# Shaping a minibinder against a Spirosoma transcriptional regulator

The target was a transcriptional regulator from Spirosoma, possibly a single domain of the full protein.

Target sequence: MSYDPHDRFRAAVRQLCRLPDTASALDITQAFVEVRTEMHCLLDSVEDDDVVPYIPAGRLVEEICKTELVAYLEGDDSALWRLRNKVKQAAKLLP

Its binding site was mostly helical and mixed charged side chains with hydrophobic ones. A minibinder of 92 residues faced it with helices 1 and 3.

Starting binder: RRRWRRFRRRRRFYIFFRRLAKRFFKALKSNLEEKVRQAKAAFNQFFFDVTTTTAAGEDDDEEERAEIEEIMEDFYELFLLFLAAGRKDNNQ

In silico complex, binder last:
């Protein structure tokens, strides 16, 4: 198990993206909540003076929670593909 | 700047509520209303225990209560997402 919060966040992203398209909505939601939790842990691990470059990634994860995840849970199965892509985008936004 | 401090100050409450959420949602498929009541009761007991153990100056109590209420709102948003996930799975 890695103690580096960057590695932990990237691992959570990989777990979500490895789930098959047939995964249950509960499994998808659980995996995304782990991504969100590890983003909060990562932001908490960064000194206040160094946090600003991390904020775009943090905001994107919160926006996904309110948009693509909700759309997926409301029946728009195509939102799952968008959710995974935007989570990968959030990982690329990290400094 | 206040958003980043909120994330940092709430970390220990987040860990606790994440653990509660996992247990709660494993059982949720069969009795949503009862599990909502149980989650509220567990949260209220946790809030009471934290405020009693913290032993408070009134300024600290009000800020901590406001932070706990924000955490509670966040927990309910996550809870509603897991309820919706359970409903989506049950429709299949």
């Amino acid at each position: 198990m890695s103690y580096d919060p960057h590695d932990r966040f990237r691992a959570a992203v990989r777990q979500l993206c490895r789930l098959p398209d047939t995964a249950s909505a509960l499994d998808i939601t659980q995996a995304f909540v782990e991504v969100r939790t590890e983003m909060h842990c990562l932001l908490d691990s960064v000194e206040d003076d160094d946090v600003v470059p991390y904020i775009p990634a943090g905001r994107l994860v919160e926006e996904i929670c309110k948009t693509e995840l909700v759309a997926y849970l409301e029946g728009d199965d195509s939102a799952l593909w968008r959710l995974r892509n935007k989570v990968k985008q959030a990982a690329k936004l990290l400094p | 700047r206040r958003r980043w401090r909120r994330f940092r100050r709430r970390r220990r409450f987040y860990i606790f509520f994440r653990r509660l959420a996992k247990r709660f949602f494993k059982a949720l498929k069969s009795n949503l209303e009862e599990k909502v009541r149980q989650a509220k009761a567990a949260f209220n007991q946790f809030f009471f225990d934290v405020t009693t153990t913290t032993a408070a100056g009134e300024d600290d109590d009000e800020e901590e209560r406001a932070e706990i209420e924000e955490i509670m709102e966040d927990f309910y948003e996550l809870f509603l997402l897991f309820l919706a996930a359970g409903r989506k799975d049950n429709n299949q």

Binding was never measured: every structure and outcome here is a computed prediction. Each round mutated the parent sequence, the best design up to that point, and was judged against it.

## The end of helix 3 and the middle of helix 1

Round 1 made the mutation D89Q and gave a predicted loss. The binder's D89 had rested against target S24 and A25 and hydrogen-bonded to the backbone of A25 and L26. Glutamine bonded to S24 and touched L26, but gave up the backbone bonds. A target helix begins here, and its exposed amide groups probably suited a short, negatively charged side chain.

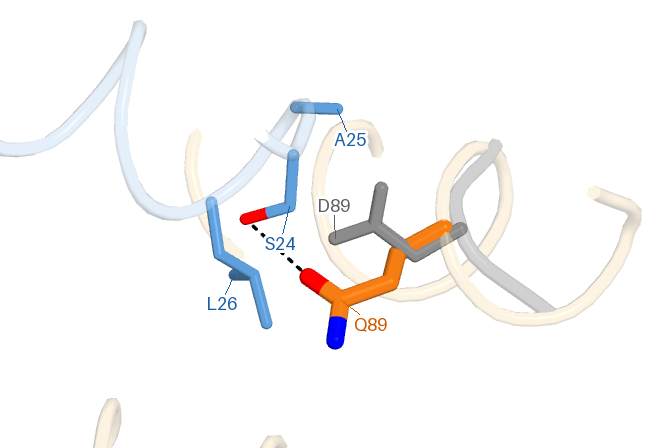
D89Q near target S24, A25 and L26, with the old side chain gray, the new one orange and target residues blue. These views use one predicted model apiece and draw its polar contacts as dashes; the discussion ignores those that don't recur across predictions.

Round 2 combined L81S with D89V, and the predicted loss was large. No reliable binding arrangement emerged. Serine offered little to replace the hydrophobic contact between binder L81 and target L73, while valine's side chain could not accept hydrogen bonds as D89 had. Either change could have been responsible.

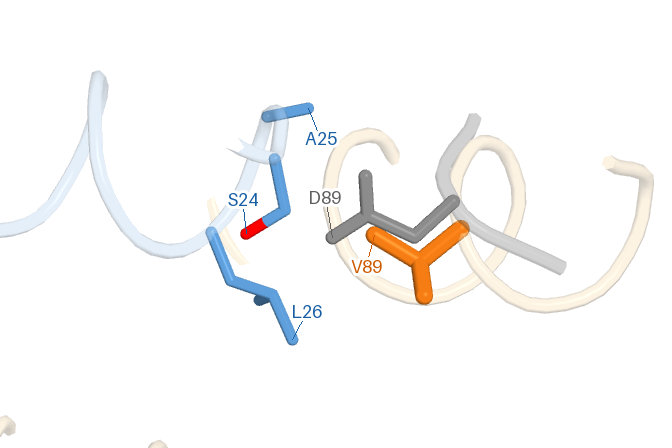
D89V beside target S24, A25 and L26.

In round 3, Y14T and R18Y together left the prediction essentially unchanged. Threonine stayed against target H40 but lost the tyrosine's hydrogen bond to R36. At binder position 18, tyrosine kept the contact with target T37 and replaced a salt bridge to E34 with a hydrogen bond and packing. The exchanges may have been mild or may have offset each other, and neither was kept.

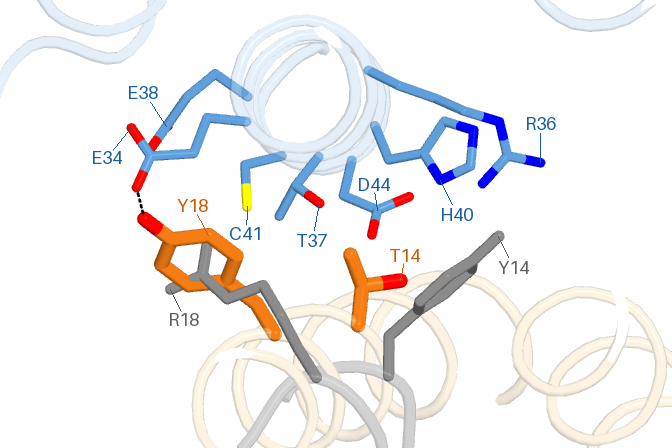
R18Y and Y14T with target E34, R36, T37, E38, H40, C41 and D44.

Round 4 tested D89R, which brought a large predicted loss. The model could no longer place the binder with confidence. Arginine is long and donates hydrogen bonds, so it was probably a poor partner for the backbone amides of target A25 and L26. All the replacements tried for D89 were consistent with a preference for a compact acceptor.

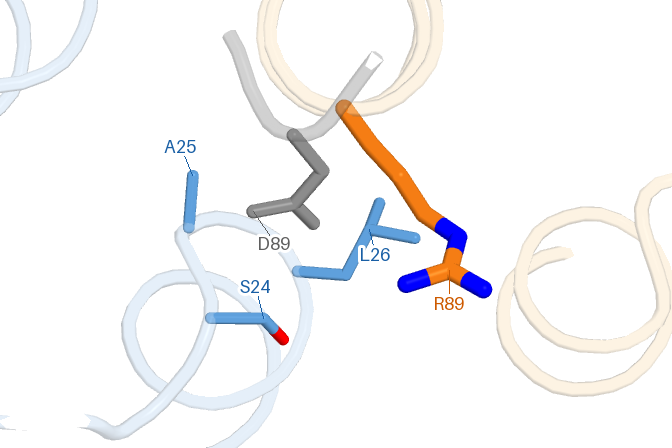
D89R beside target S24, A25 and L26.

## The central face and its surroundings

D74G, in round 5, also produced a large predicted loss. The binder's D74 had formed a salt bridge with target R36, and without it the binding arrangement became uncertain. Glycine removed the charge but also tends to loosen helices, so the result could have reflected a less stable helix 3 as much as the missing bridge.

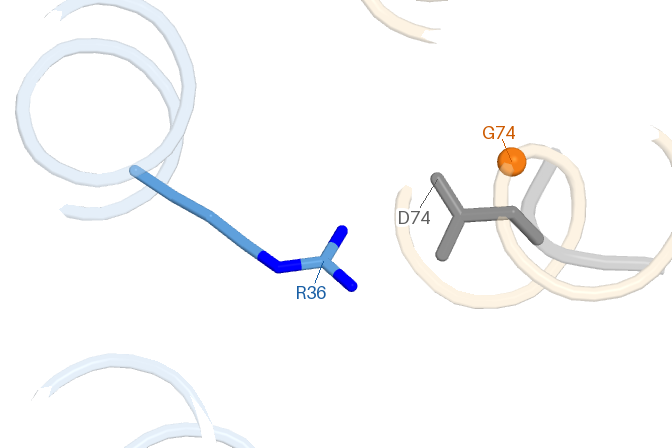
D74G near target R36.

Round 6 paired F25H with A84V for a large predicted gain. The binder's F25 had made no steady contact, whereas histidine lay against target L26 and Q30 and hydrogen-bonded to D27. Its polar ring plausibly suited this mixed surface. Valine at 84 touched target L73, as alanine had.

Elsewhere, binder F7 reached target E62 and binder R9 gained a backbone hydrogen bond to D44, while the bridge from binder D74 to R36 was among the contacts lost. Neither mutation was tested alone, so the credit belonged to the pair. Both entered the parent sequence.

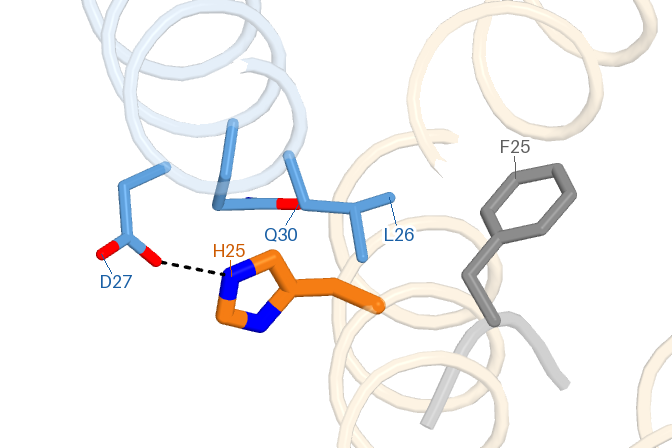
F25H with target L26, D27 and Q30.

Round 7 introduced F82L, at a large predicted loss. The binder's phenylalanine had spanned target T29, Q30 and V33, but leucine reached only T29. Helix 1 also lost contacts with target V33 and R36. Hydrophobicity alone was apparently insufficient at a position where a broad ring could cover a full turn of the target helix.

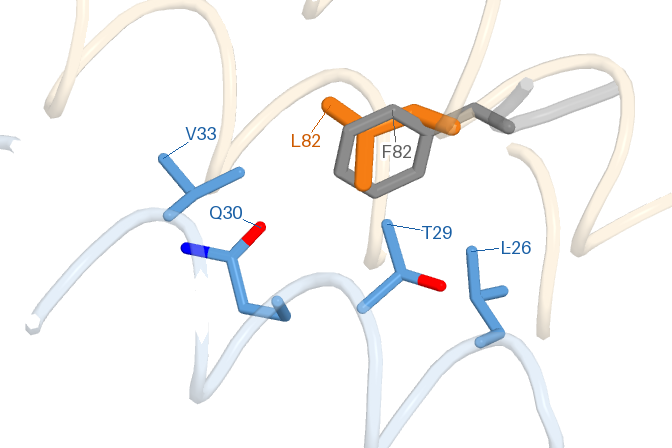
F82L among target L26, T29, Q30 and V33.

In round 8, R1V led to a predicted loss. Neither residue made steady contact from the binder's N-terminal loop, although binder R8 and R9 lost hydrogen bonds involving the backbone at target L43 and D44. Any effect was probably indirect, since the contacts at position 1 did not explain it.

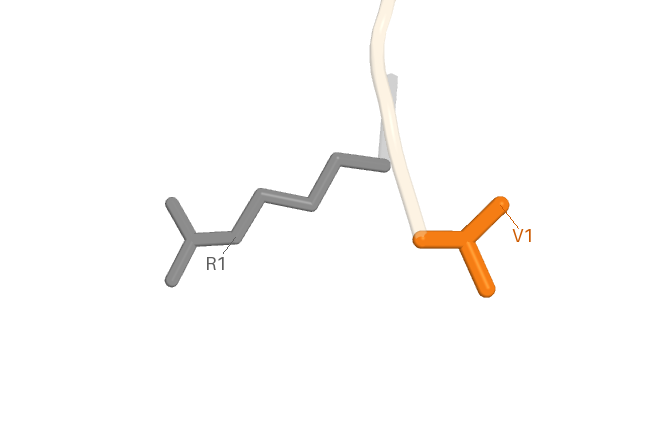
R1V, with no target residue close enough to draw.

A large predicted loss followed F47I in round 9. This position in binder helix 2 had no steady target contact before or after. Binder D74 regained its bridge to target R36, but F7 left target E62, and R8 and R9 again lost hydrogen bonds. The phenylalanine may have supported the fold that positioned the binding helices.

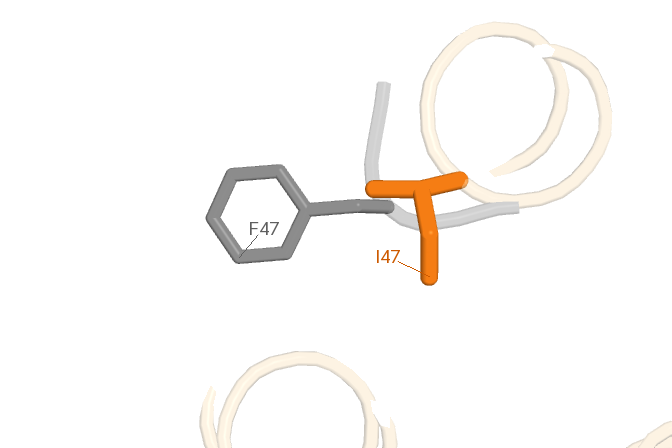
F47I, with no target residue near enough to show.

Round 10 made K29A, and the outcome was a large predicted loss. The binder's lysine had lain along target L26 and formed a salt bridge with D27, while alanine held neither. The binder shifted, taking its W4 off target I55 and its F7 off H40 and L43. Lysine likely fitted because it offered both a hydrocarbon stem and a positive tip.

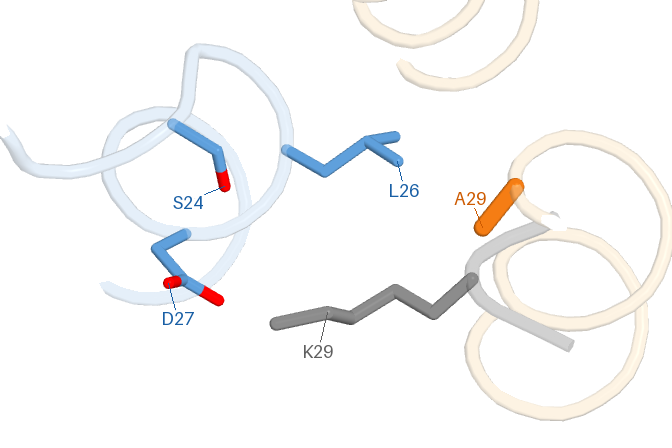
K29A near target S24, L26 and D27.

Round 11 joined R11N to L78R and showed a large predicted loss. No dependable placement was found. Binder R11 had contacted target C41 and paired with D44, a charge interaction that asparagine could not reproduce. Binder L78 had sat against target V33 and C65, where a charged arginine would probably be hard to bury. Their separate effects remained unknown.

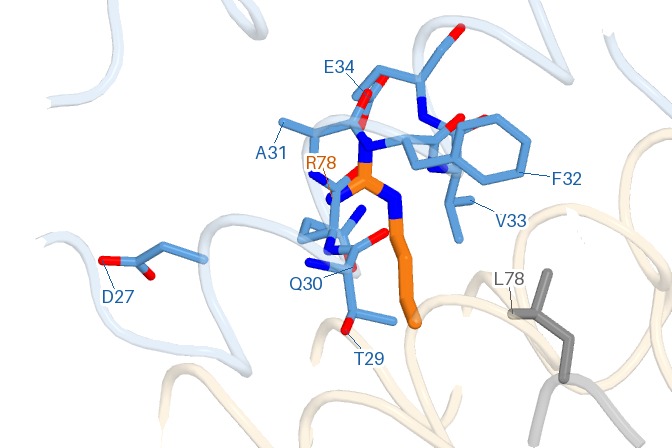
L78R, with the variant laid onto the earlier design's pose, near target D27 and T29 through E34.

L81F and V84P, in round 12, likewise caused a large predicted loss. The model did not settle on a credible complex. Binder L81 had nestled against target L69, V70 and L73, with V84 also touching L73. Phenylalanine may have crowded this patch, or proline may have disrupted helix 3, since it lacks the amide hydrogen that helical bonding requires.

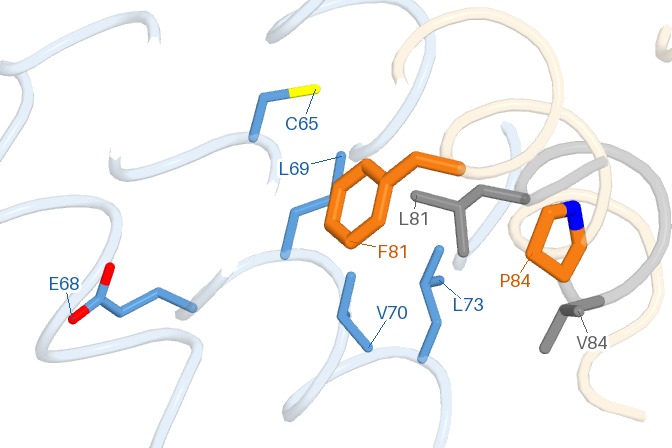
L81F and V84P, laid onto the earlier design's pose, near target C65, E68, L69, V70 and L73.

## The start of helix 1

Round 13 tried F7S and returned a large predicted loss. The binder's F7 had contacted target H40, L43, G58, R59 and E62, whereas serine only grazed D44. Neighboring binder R8 also lost its bridge to target D48 and its bonds to the backbone of L43 and V46. The aromatic ring seemed to seat this whole end of the helix.

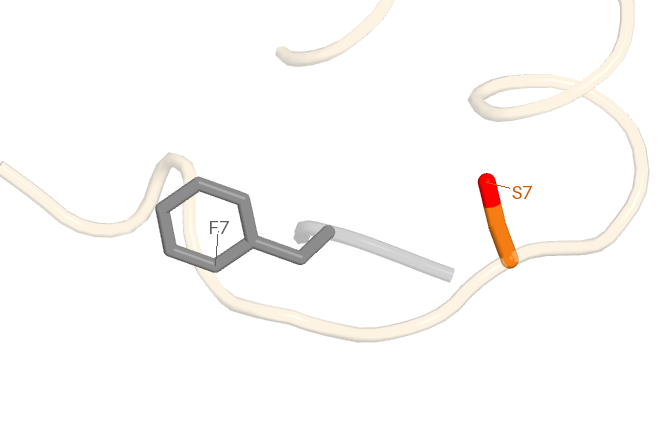
F7S, with the old binder laid onto the new pose and no target residue close enough to draw.

For R8F, in round 14, the result was a predicted loss. Binder R8 had hydrogen-bonded to the backbone of target L43, D44 and V46, touched V51 and formed a salt bridge with D48. Phenylalanine made no lasting contact, and binder W4 and F7 lost packing too. Arginine probably suited this site because it could donate hydrogen bonds to backbone carbonyls while balancing a nearby acid.

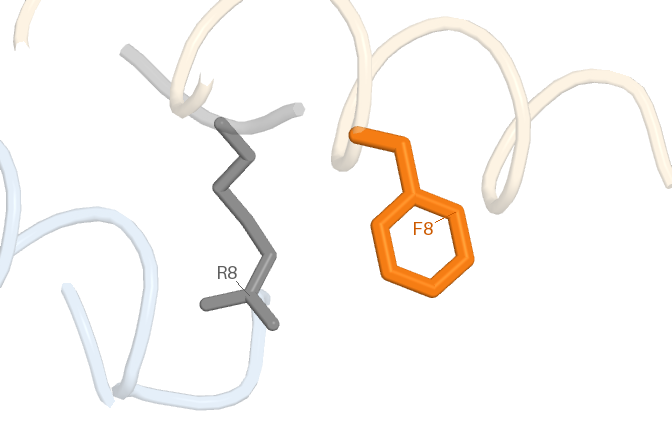
R8F, with the old binder laid onto the new pose and no target residue within drawing range.

Round 15 combined R8Q with R9K, giving a large predicted loss. Neither new residue engaged the target steadily, so the network around binder R8 and the backbone bond from R9 to target D44 disappeared. The binder shifted, and its R3 took up target D48. Glutamine, though polar, apparently could not supply arginine's reach and charge, but R9K may also have contributed.

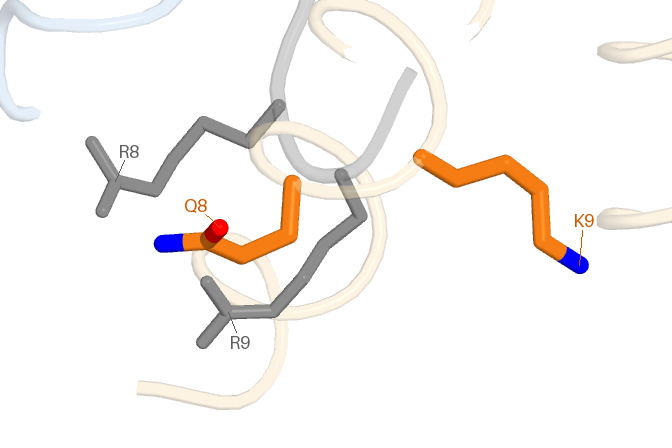
R8Q and R9K, with the old binder laid onto the new pose and no target residue near enough to show.

## Helix 3 and the adjacent part of helix 1

In round 16, L28E with A85G resulted in a large predicted loss. Binder L28 had touched target L26, a contact that glutamate did not keep. Binder A85 had fitted against target A25, L26 and L73, but glycine merely brushed L73 and E74 as the binder adopted a different position. Both mutations removed nonpolar surface near target L26, which may have unseated this region.

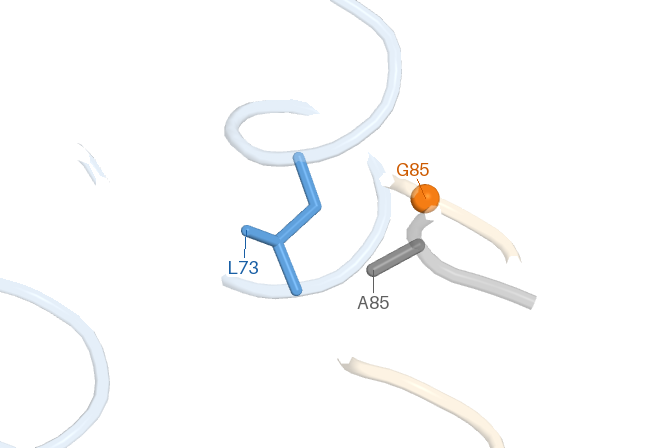
A85G near target L73, with the old binder laid onto the new pose.

Round 17 made L81R and K88R, with a large predicted loss. Arginine at 81 kept target V70 and L73 and gained a salt bridge to target E74, but lost L69. Binder K88 had lain against target A25, Y72 and L73 and paired with D77, while its replacement made only glancing contact with L73. Retaining the charge at 88 did not retain the fit. Every variant that replaced L81 fared poorly, though each carried a second mutation.

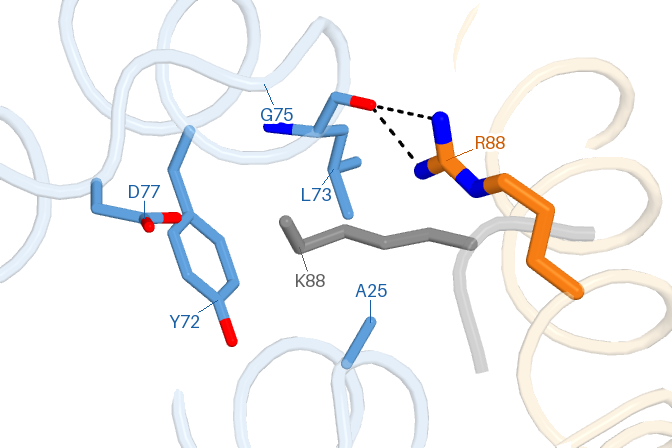
K88R with target A25, Y72, L73, G75 and D77.

E77L, in round 18, yielded a predicted gain. The binder's glutamate had formed a salt bridge with target K66, and leucine instead rested against C65 and K66. Neighboring binder L78 exchanged target V33 for F32. Leucine probably extended the hydrophobic face of helix 3 over the cysteine and the lysine's stem, outweighing the lost charge pair. The mutation joined the parent sequence.

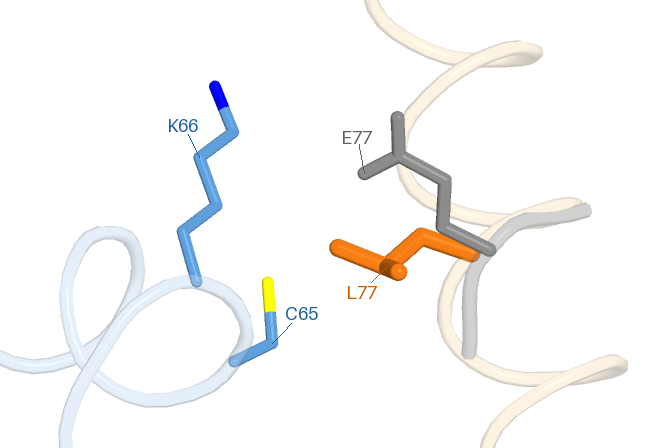
E77L beside target C65 and K66.

Round 19 paired R10Y with K22R and gave a large predicted loss. Binder position 10 had no steady contact with either residue, and position 22 kept its salt bridge to target E34. Elsewhere, binder R11, Y14 and I15 lost packing against target D44, R36 and C41, respectively. This suggested a subtle movement of helix 1, but contacts at the mutated positions did not account for the outcome.

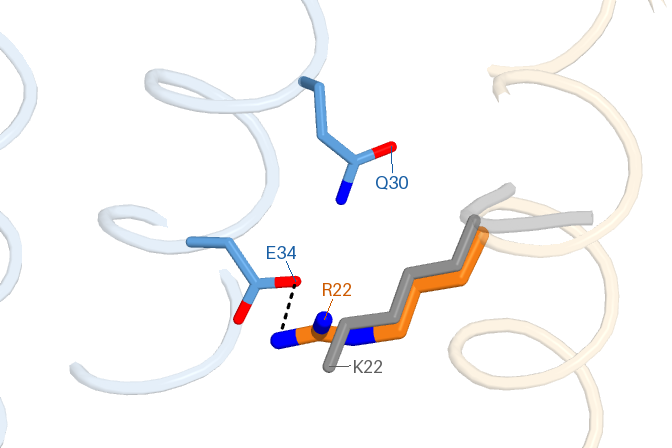
K22R near target Q30 and E34.

## What this target wants from a binder

The best design came from round 18 and carried F25H, A84V and E77L. It showed a large predicted gain over the starting binder, with a confidently modelled interface.

Final binder: RRRWRRFRRRRRFYIFFRRLAKRFHKALKSNLEEKVRQAKAAFNQFFFDVTTTTAAGEDDDEEERAEIEEIMEDFYLLFLLFLVAGRKDNNQ

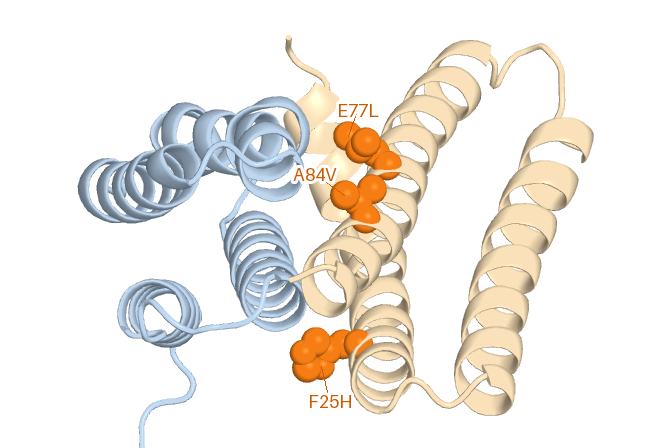
The whole final complex, with the target pale blue, the binder pale orange and side chains that differ from the start as orange spheres.

On helix 1, the predictions favored an aromatic ring at binder position 7 against target H40, arginine at 8 for target D48 and the nearby backbone, and lysine at 29 across target L26 and D27. Histidine at 25 complemented that last patch, although its benefit was seen only alongside valine at 84.

On helix 3, they favored leucine at 77 against target C65 and K66, phenylalanine at 82 over T29, Q30 and V33, and aspartate at 89 for the backbone of A25 and L26. Aspartate at 74, near target R36 and K66, was preferred to glycine. Paired mutations gave less direct support for keeping binder R11, L28, L78, L81, A85 and K88.

The predictions argued against shrinking the aromatic contacts, lengthening the side chain at 89, and putting charge, glycine or proline into the hydrophobic face of helix 3. They also favored leaving binder R1 and F47 alone, even though neither steadily touched the target. An added salt bridge did not guarantee a predicted gain, and the favored designs combined close nonpolar packing with polar groups placed where the target offered a partner.